Interviewer: The target is the Surface-adhesin protein E-like domain-containing protein from a Betaproteobacteria bacterium.

Target sequence: MKHLMTTILCAFTAHAWAAWDVLTISADKQVVIYAETATLRREGDFVFTWVIYNRSTAAPDGSLSSKALNQYDCNQYQARSWEQSFFDAPMATGNRLPGRGRNVCEASDSLETGTQARCESPWLPVKRGTTGEDLLRALCVF

Starting nanobody, numbered sequentially along the chain: QVQLVESGGGLVQAGGSLRLSCAASGSILNTLLMGWYRQAPGKQRELVAAIIFQTLQKYADSVKGRFTLSRDNAKNTVYLQMNSLKPEDTAVYYCNVQKGGDYWGQGTQVTVSS

Structure prediction before any mutation:
Amino acid sequence: MKHLMTTILCAFTAHAWAAWDVLTISADKQVVIYAETATLRREGDFVFTWVIYNRSTAAPDGSLSSKALNQYDCNQYQARSWEQSFFDAPMATGNRLPGRGRNVCEASDSLETGTQARCESPWLPVKRGTTGEDLLRALCVF
Amino acid sequence: QVQLVESGGGLVQAGGSLRLSCAASGSILNTLLMGWYRQAPGKQRELVAAIIFQTLQKYADSVKGRFTLSRDNAKNTVYLQMNSLKPEDTAVYYCNVQKGGDYWGQGTQVTVSS
């Protein structure tokens, strides 16, 4: 009995630690960006990975973290988020803040139409000389 | 601004080993990428090995299993241990660090004789 509970706890914590790597820290040090690098994949000129934006101080909406699927364009030096969710605790834990997604998926599987689309946002250029450019260049070596 | 100094290059027989060092003038903590590129005569510069996001390691397919990247954060130094060297590993090896900019060393020559 006691072995089972200990094994479950250890497996859960070990798996969580392996999931997220620190990518970078914002210049004002208010945001730490993590990636689930096991989900990192290259498709032509694009790199996809899940990221967490972890804040030291809550945003006005009460969020302490957000999680997004990011797409980076290694040729045109631009990026966008496909999905983003906001949370009231660090590391995408606690309560999800409903209706706070910047690129909220139309989560309607309303019909068997086969038109289920991923959430998209417009491409935003990655400016030269910024932490964003350094991040993109590092990702694009994959 | 970060200055990088490579050392450890030289002439070695095929099958031999070399250890390259890259000493940085400042902290290598919070770097997005640190590693090694190489350029052989008449070829484009290519990635050899890098530590990305402090933890991920990427190796060129041609060096996997033979080269090992490591670092010493206290000495602000990254290392490339090169084992089982082949003549095709002959190149100038450049240290690269990406941290608020893209910084390169001057390069160190590695020559592997058959």

All structures and outcomes here are computed predictions, untested by experiment.

What's the likely effect of L56Q, in the binder's CDR2?

Designer: Likely a loss in binding. Neither the leucine nor the glutamine version can be placed reliably on the target, so there are no contacts to explain it. The starting sequence remains the working design.

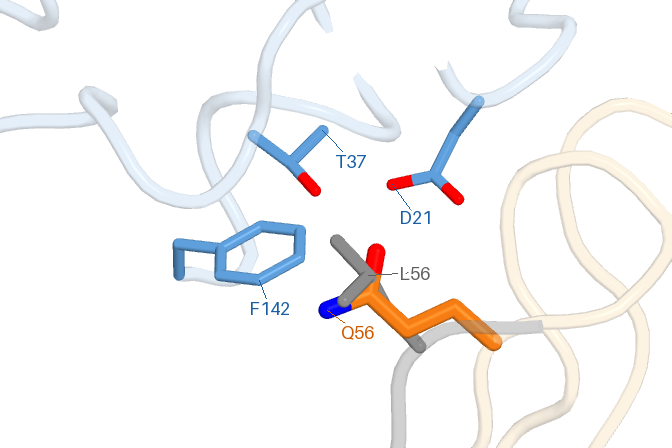
L56Q is shown with target Asp21, Thr37 and Phe142, the old side chain in gray, the new one in orange and target residues in blue. The close-ups each come from a single predicted structure, whose polar contacts are dashed; the discussion ignores those that don't recur across predictions.

Interviewer: Does pairing T55A in CDR2 with D102E in CDR3 enhance binding?

Designer: No, it reduces predicted binding, and both edits are dropped. The binder's placement is still uncertain, and the loss can't be assigned to either edit alone.

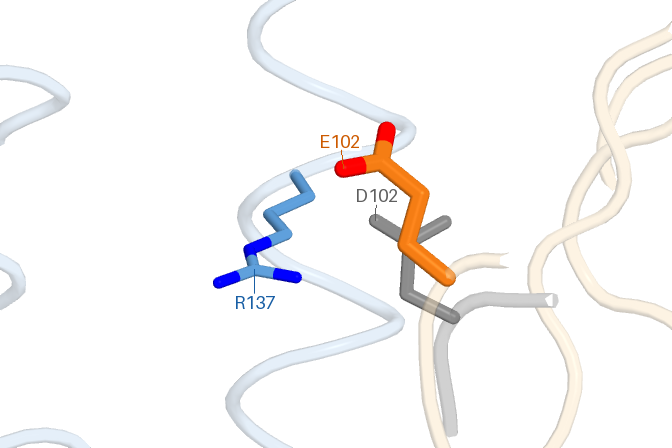
D102E is shown with target Arg137.

Interviewer: Would you expect Q98L, in CDR3, to help the binder engage the target?

Designer: Yes, it should help, and this becomes the working design. The binder now has a credible position, with its Leu98 against target Arg137 and Ala138. Leucine probably suits the alanine methyl and the arginine's hydrocarbon stem better than polar glutamine does.

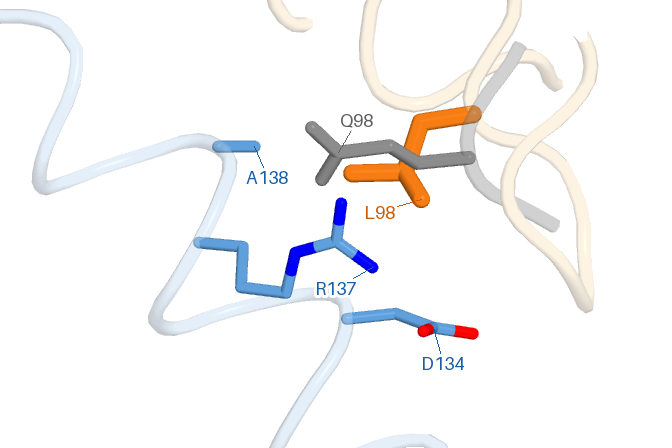
Q98L is shown with target Asp134, Arg137 and Ala138.

Interviewer: Binder Phe53, in CDR2, rests against target Leu23, Leu135, Ala138 and Leu139. Does binding go down after F53Q?

Designer: Yes, predicted binding falls sharply, and the complex loses its clear arrangement. Those target residues form a hydrophobic patch, which a polar amide presumably covers much less well than an aromatic ring. Phe53 stays.

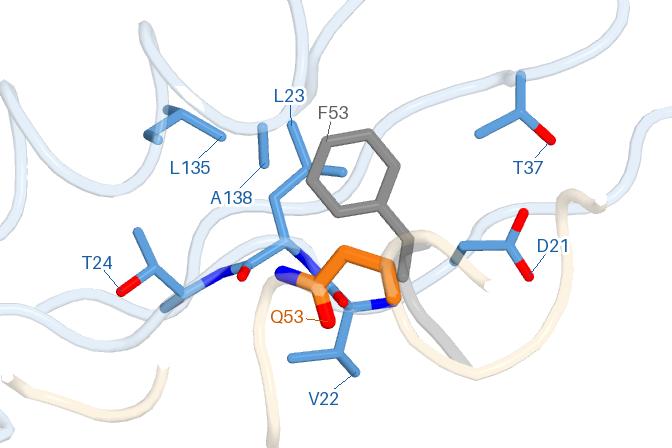
F53Q is overlaid on the earlier design's pose, with target residues including Leu23, Leu135 and Ala138.

Interviewer: F53D changes that same ring, while L56F replaces a binder leucine touching target Thr37 and Phe142. Is the pair harmful or helpful to the complex?

Designer: Very harmful, by prediction, and neither is kept. No dependable binding geometry remains. A charge in the hydrophobic patch is a plausible cause, though this variant doesn't separate the edits.

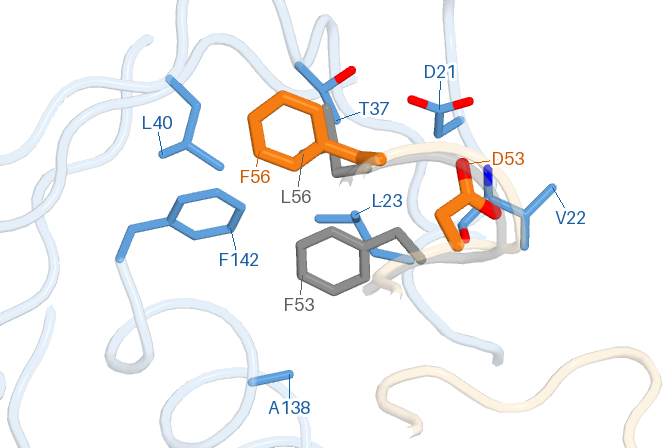
F53D and L56F are overlaid on the earlier design's pose, with target residues including Leu23, Thr37, Ala138 and Phe142.

Interviewer: What's the likely effect of F53D alone at that patch?

Designer: Likely a large loss in binding, again with no settled placement, so it is rejected. Aspartate is enough to do the damage without L56F. It removes the ring's broad nonpolar surface, and stripping water from a carboxylate among leucines is probably costly.

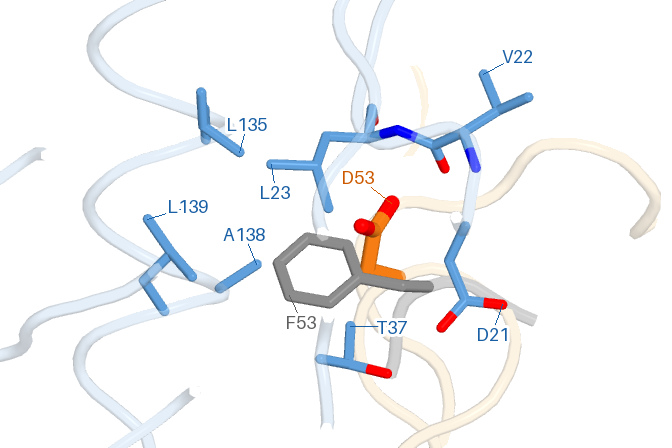
F53D is overlaid on the earlier design's pose, with target residues including Leu23, Leu135, Ala138 and Leu139.

Interviewer: Does L56I, reshaping the binder side chain against target Thr37 and Phe142, enhance binding?

Designer: Yes, it enhances predicted binding and joins the working design. Ile56 keeps target Thr37 but loses Phe142, and binder Leu98 loses target Ala138. The contacts therefore don't explain the gain. Isoleucine branches closer to the backbone and might steady the loop while staying hydrophobic.

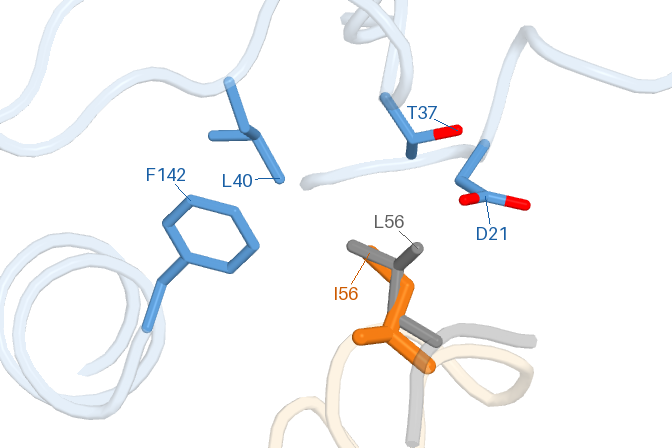
L56I is shown with target Asp21, Thr37, Leu40 and Phe142.

Interviewer: Binder Phe53 covers the leucine-rich patch, and Thr55 just grazes target Asp21. Would you expect F53S with T55V to help engagement?

Designer: No, it should hinder it severely, and both are discarded. The binder's position becomes uncertain. Small, polar serine fits the pattern of the other Phe53 replacements, but the valine's share is unknown.

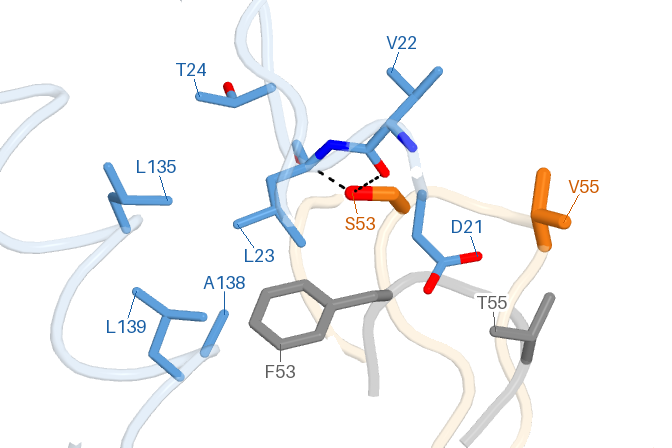
F53S and T55V are shown with target residues including Asp21, Leu23, Leu135 and Leu139.

Interviewer: Binder Lys99, in CDR3, has no consistent contact with the target. Does binding go down after K99E?

Designer: Yes, it is predicted to go down, so lysine stays. Glu99 makes no lasting contact either, while binder Leu98 regains target Ala138. Neither explains the loss, though the reversed charge might be unfavorable at a distance.

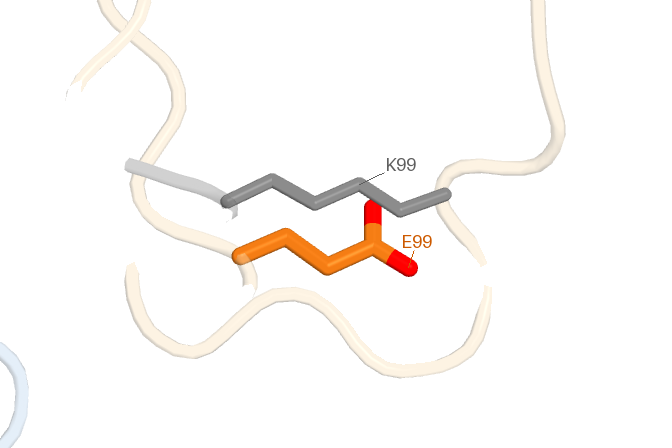
K99E is shown, with no target residue close enough to draw.

Interviewer: Binder Lys58, in CDR2, lies against target Val141 and Phe142. Is K58F harmful or helpful?

Designer: Harmful in the prediction, so it isn't kept. Phe58 touches only target Val141, and binder Leu33 loses its packing against target Ala138. Lysine's long, flexible stem may follow this surface better than a rigid ring can.

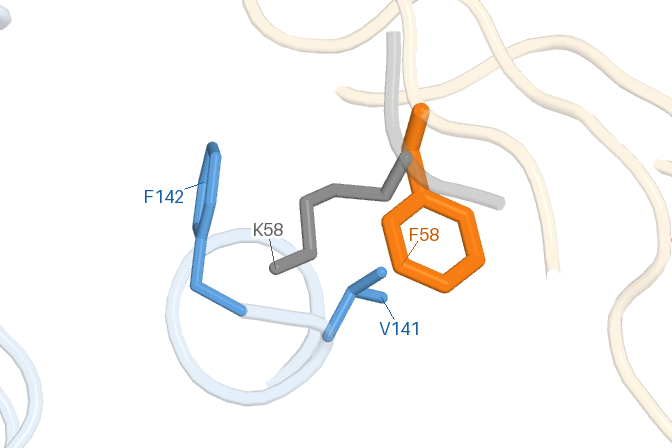
K58F is shown with target Val141 and Phe142.

Interviewer: What's the likely effect of changing that lysine with K58L, together with T55W where the binder brushes target Asp21?

Designer: Likely a large loss in binding, and the working design is unchanged. The variant has no reliable placement. Bulky tryptophan could crowd the interface, or leucine could lack lysine's reach, but the effects can't be separated.

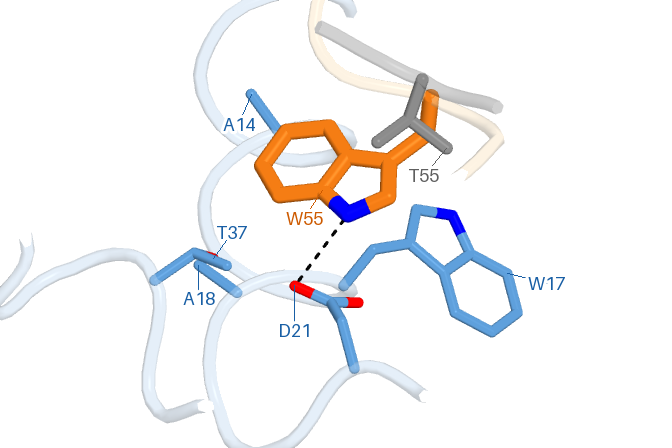
T55W is shown with target residues including Trp17, Asp21 and Thr37.

Interviewer: Binder Asn96, in CDR3, has no regular partner on the target. Does N96Q enhance binding?

Designer: No, predicted binding is essentially unaltered, and asparagine stays. The longer glutamine just reaches target Arg137, and binder Leu98 picks up target Ala138, but those additions appear to count for little.

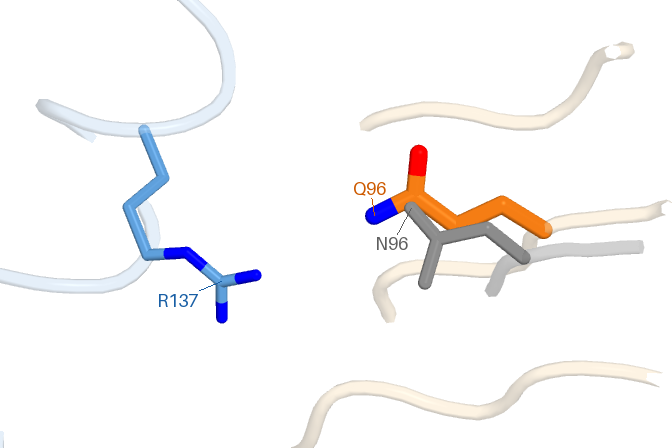
N96Q is shown with target Arg137.

Interviewer: Binder Ile56 touches target Thr37, while binder Asp102 lies against target Arg137 and forms a salt bridge with it. Would you expect I56F with D102G to help?

Designer: No, it should greatly hinder engagement, and neither carries forward. The complex no longer has a well-defined arrangement. Glycine cannot make the salt bridge and may loosen CDR3, while phenylalanine may be too large at position 56. Either or both could be responsible.

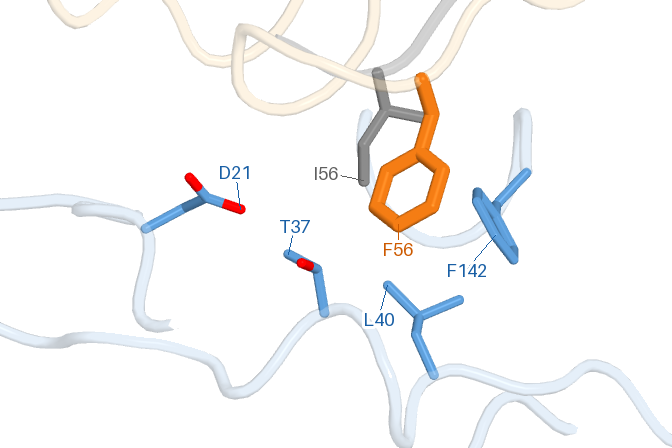
I56F is shown with target Asp21, Thr37, Leu40 and Phe142.

Interviewer: The backbone of binder Gly101, in CDR3, hydrogen-bonds to target Asp134. Does binding go down after G101L?

Designer: Yes, modelled binding goes down, so glycine stays. The hydrogen bond disappears and Leu101 finds no stable contact, although binder Leu98 now touches target Asp134. Glycine probably permits a backbone shape that presents the bond, which leucine adopts less easily.

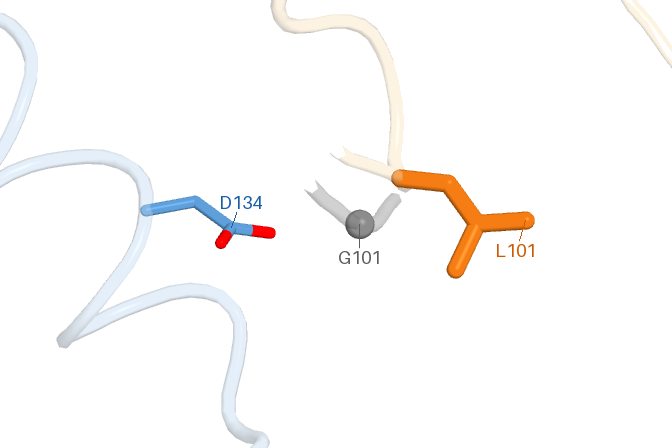
G101L is shown with target Asp134.

Interviewer: Binder Leu32, in CDR1, contacts target Asp134 and Leu135, and binder Ile52, in CDR2, contacts target Val141 and Phe142. Is L32A with I52F harmful or helpful?

Designer: Helpful, as predicted, and both enter the working design. Ala32 keeps only target Asp134, while Phe52 adds target Ala138 to Val141 and Phe142. Elsewhere in the binder, Phe53 gains target Phe142, Ile56 gains target Asp21 and Leu98 regains target Ala138, while Leu33 eases off target Val141. Shrinking one side chain and enlarging another may let the loops settle more snugly, but neither edit can be credited alone.

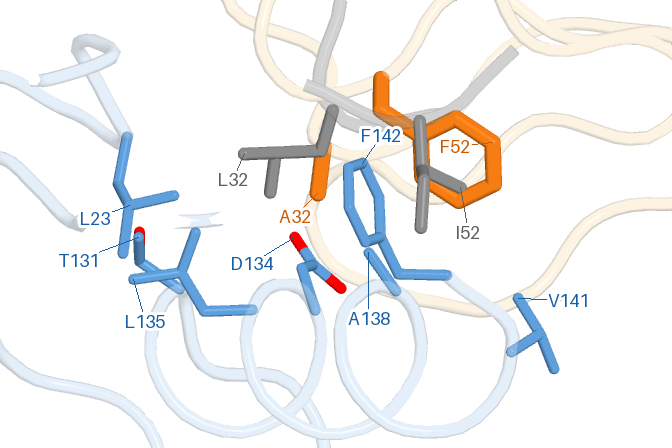
L32A and I52F are shown with target residues including Asp134, Leu135, Ala138, Val141 and Phe142.

Interviewer: Binder Leu33, in CDR1, now only skims target Ala138 and Val141. What's the likely effect of L33F?

Designer: Likely no real change, so leucine stays. Phe33 sits against target Val141, and binder Leu98 adds target Asp134. There seems to be room for a larger hydrophobic group, but little reward.

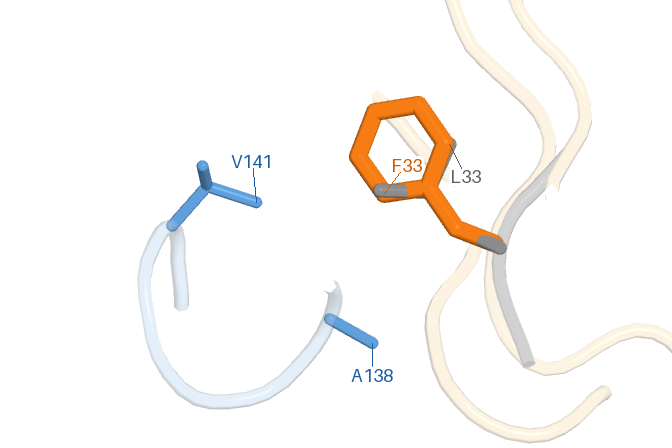
L33F is shown with target Ala138 and Val141.

Interviewer: Binder Asp102 still has its packing and salt bridge with target Arg137. Does D102E alone enhance binding?

Designer: Yes, it enhances predicted binding and is adopted. Glu102 keeps the salt bridge without the packing, so its extra length may pair the charges at a more comfortable distance. This edit fares worse alongside T55A in the starting sequence, a difference that could reflect T55A or the edits adopted since.

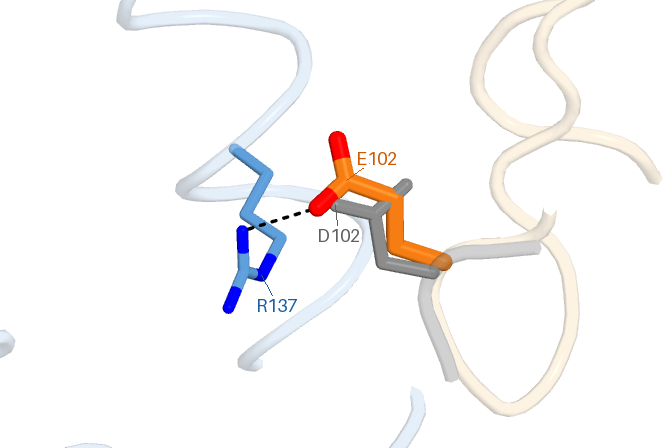
D102E is shown with target Arg137.

Interviewer: Is L33K, at the binder's light contact with target Ala138 and Val141, harmful or helpful?

Designer: It is predicted to be very harmful, and leucine stays. Lys33 lies against target Val141, and binder Glu102 adds packing with target Arg137, so lost contacts aren't the explanation. Since phenylalanine is tolerated here, the likelier problem is a charge beside a nonpolar surface.

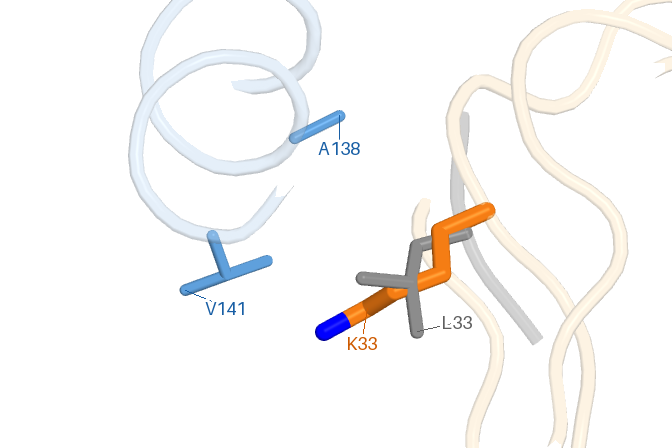
L33K is shown with target Ala138 and Val141.

Interviewer: Which design comes out best overall?

Designer: The one carrying L32A, I52F, L56I, Q98L and D102E. It is predicted to bind far better than the start, with a confidently modelled interface.

Final sequence: QVQLVESGGGLVQAGGSLRLSCAASGSILNTALMGWYRQAPGKQRELVAAIFFQTIQKYADSVKGRFTLSRDNAKNTVYLQMNSLKPEDTAVYYCNVLKGGEYWGQGTQVTVSS

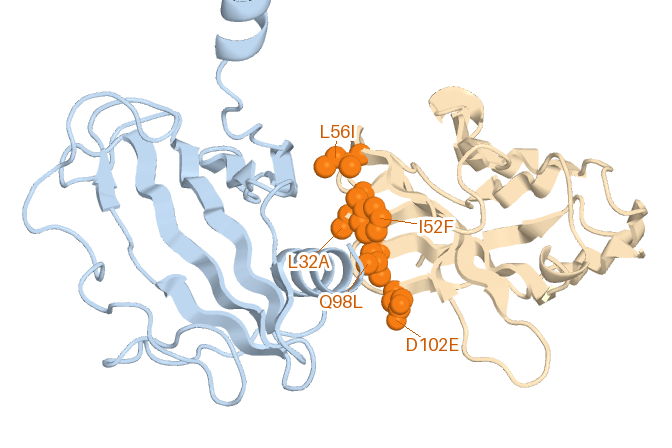
The whole final complex is shown with the target in pale blue, the binder in pale orange and side chains that differ from the start as orange spheres.

Interviewer: What does this target want from a binder?

Designer: The predictions favor aromatic cover for its hydrophobic, largely helical surface. Binder Phe53 meets target Leu23, Leu135, Ala138, Leu139 and Phe142. Binder Phe52, favored together with a small Ala32, covers target Ala138, Val141 and Phe142. Around these rings, the binder places branched Ile56 against target Asp21 and Phe142, flexible Lys58 against target Phe142, and nonpolar Leu98 against target Arg137 and Ala138.

They also favor polar anchors in CDR3: backbone hydrogen bonds from Gly100 and Gly101 to target Asp134, and a salt bridge from binder Glu102 to target Arg137.

On the binder, they argue against polar or charged residues at 53, lysine at 33, phenylalanine at 58, glutamate at 99 and leucine at 101. Extra contact alone, as at 33 and 96, brings no predicted gain.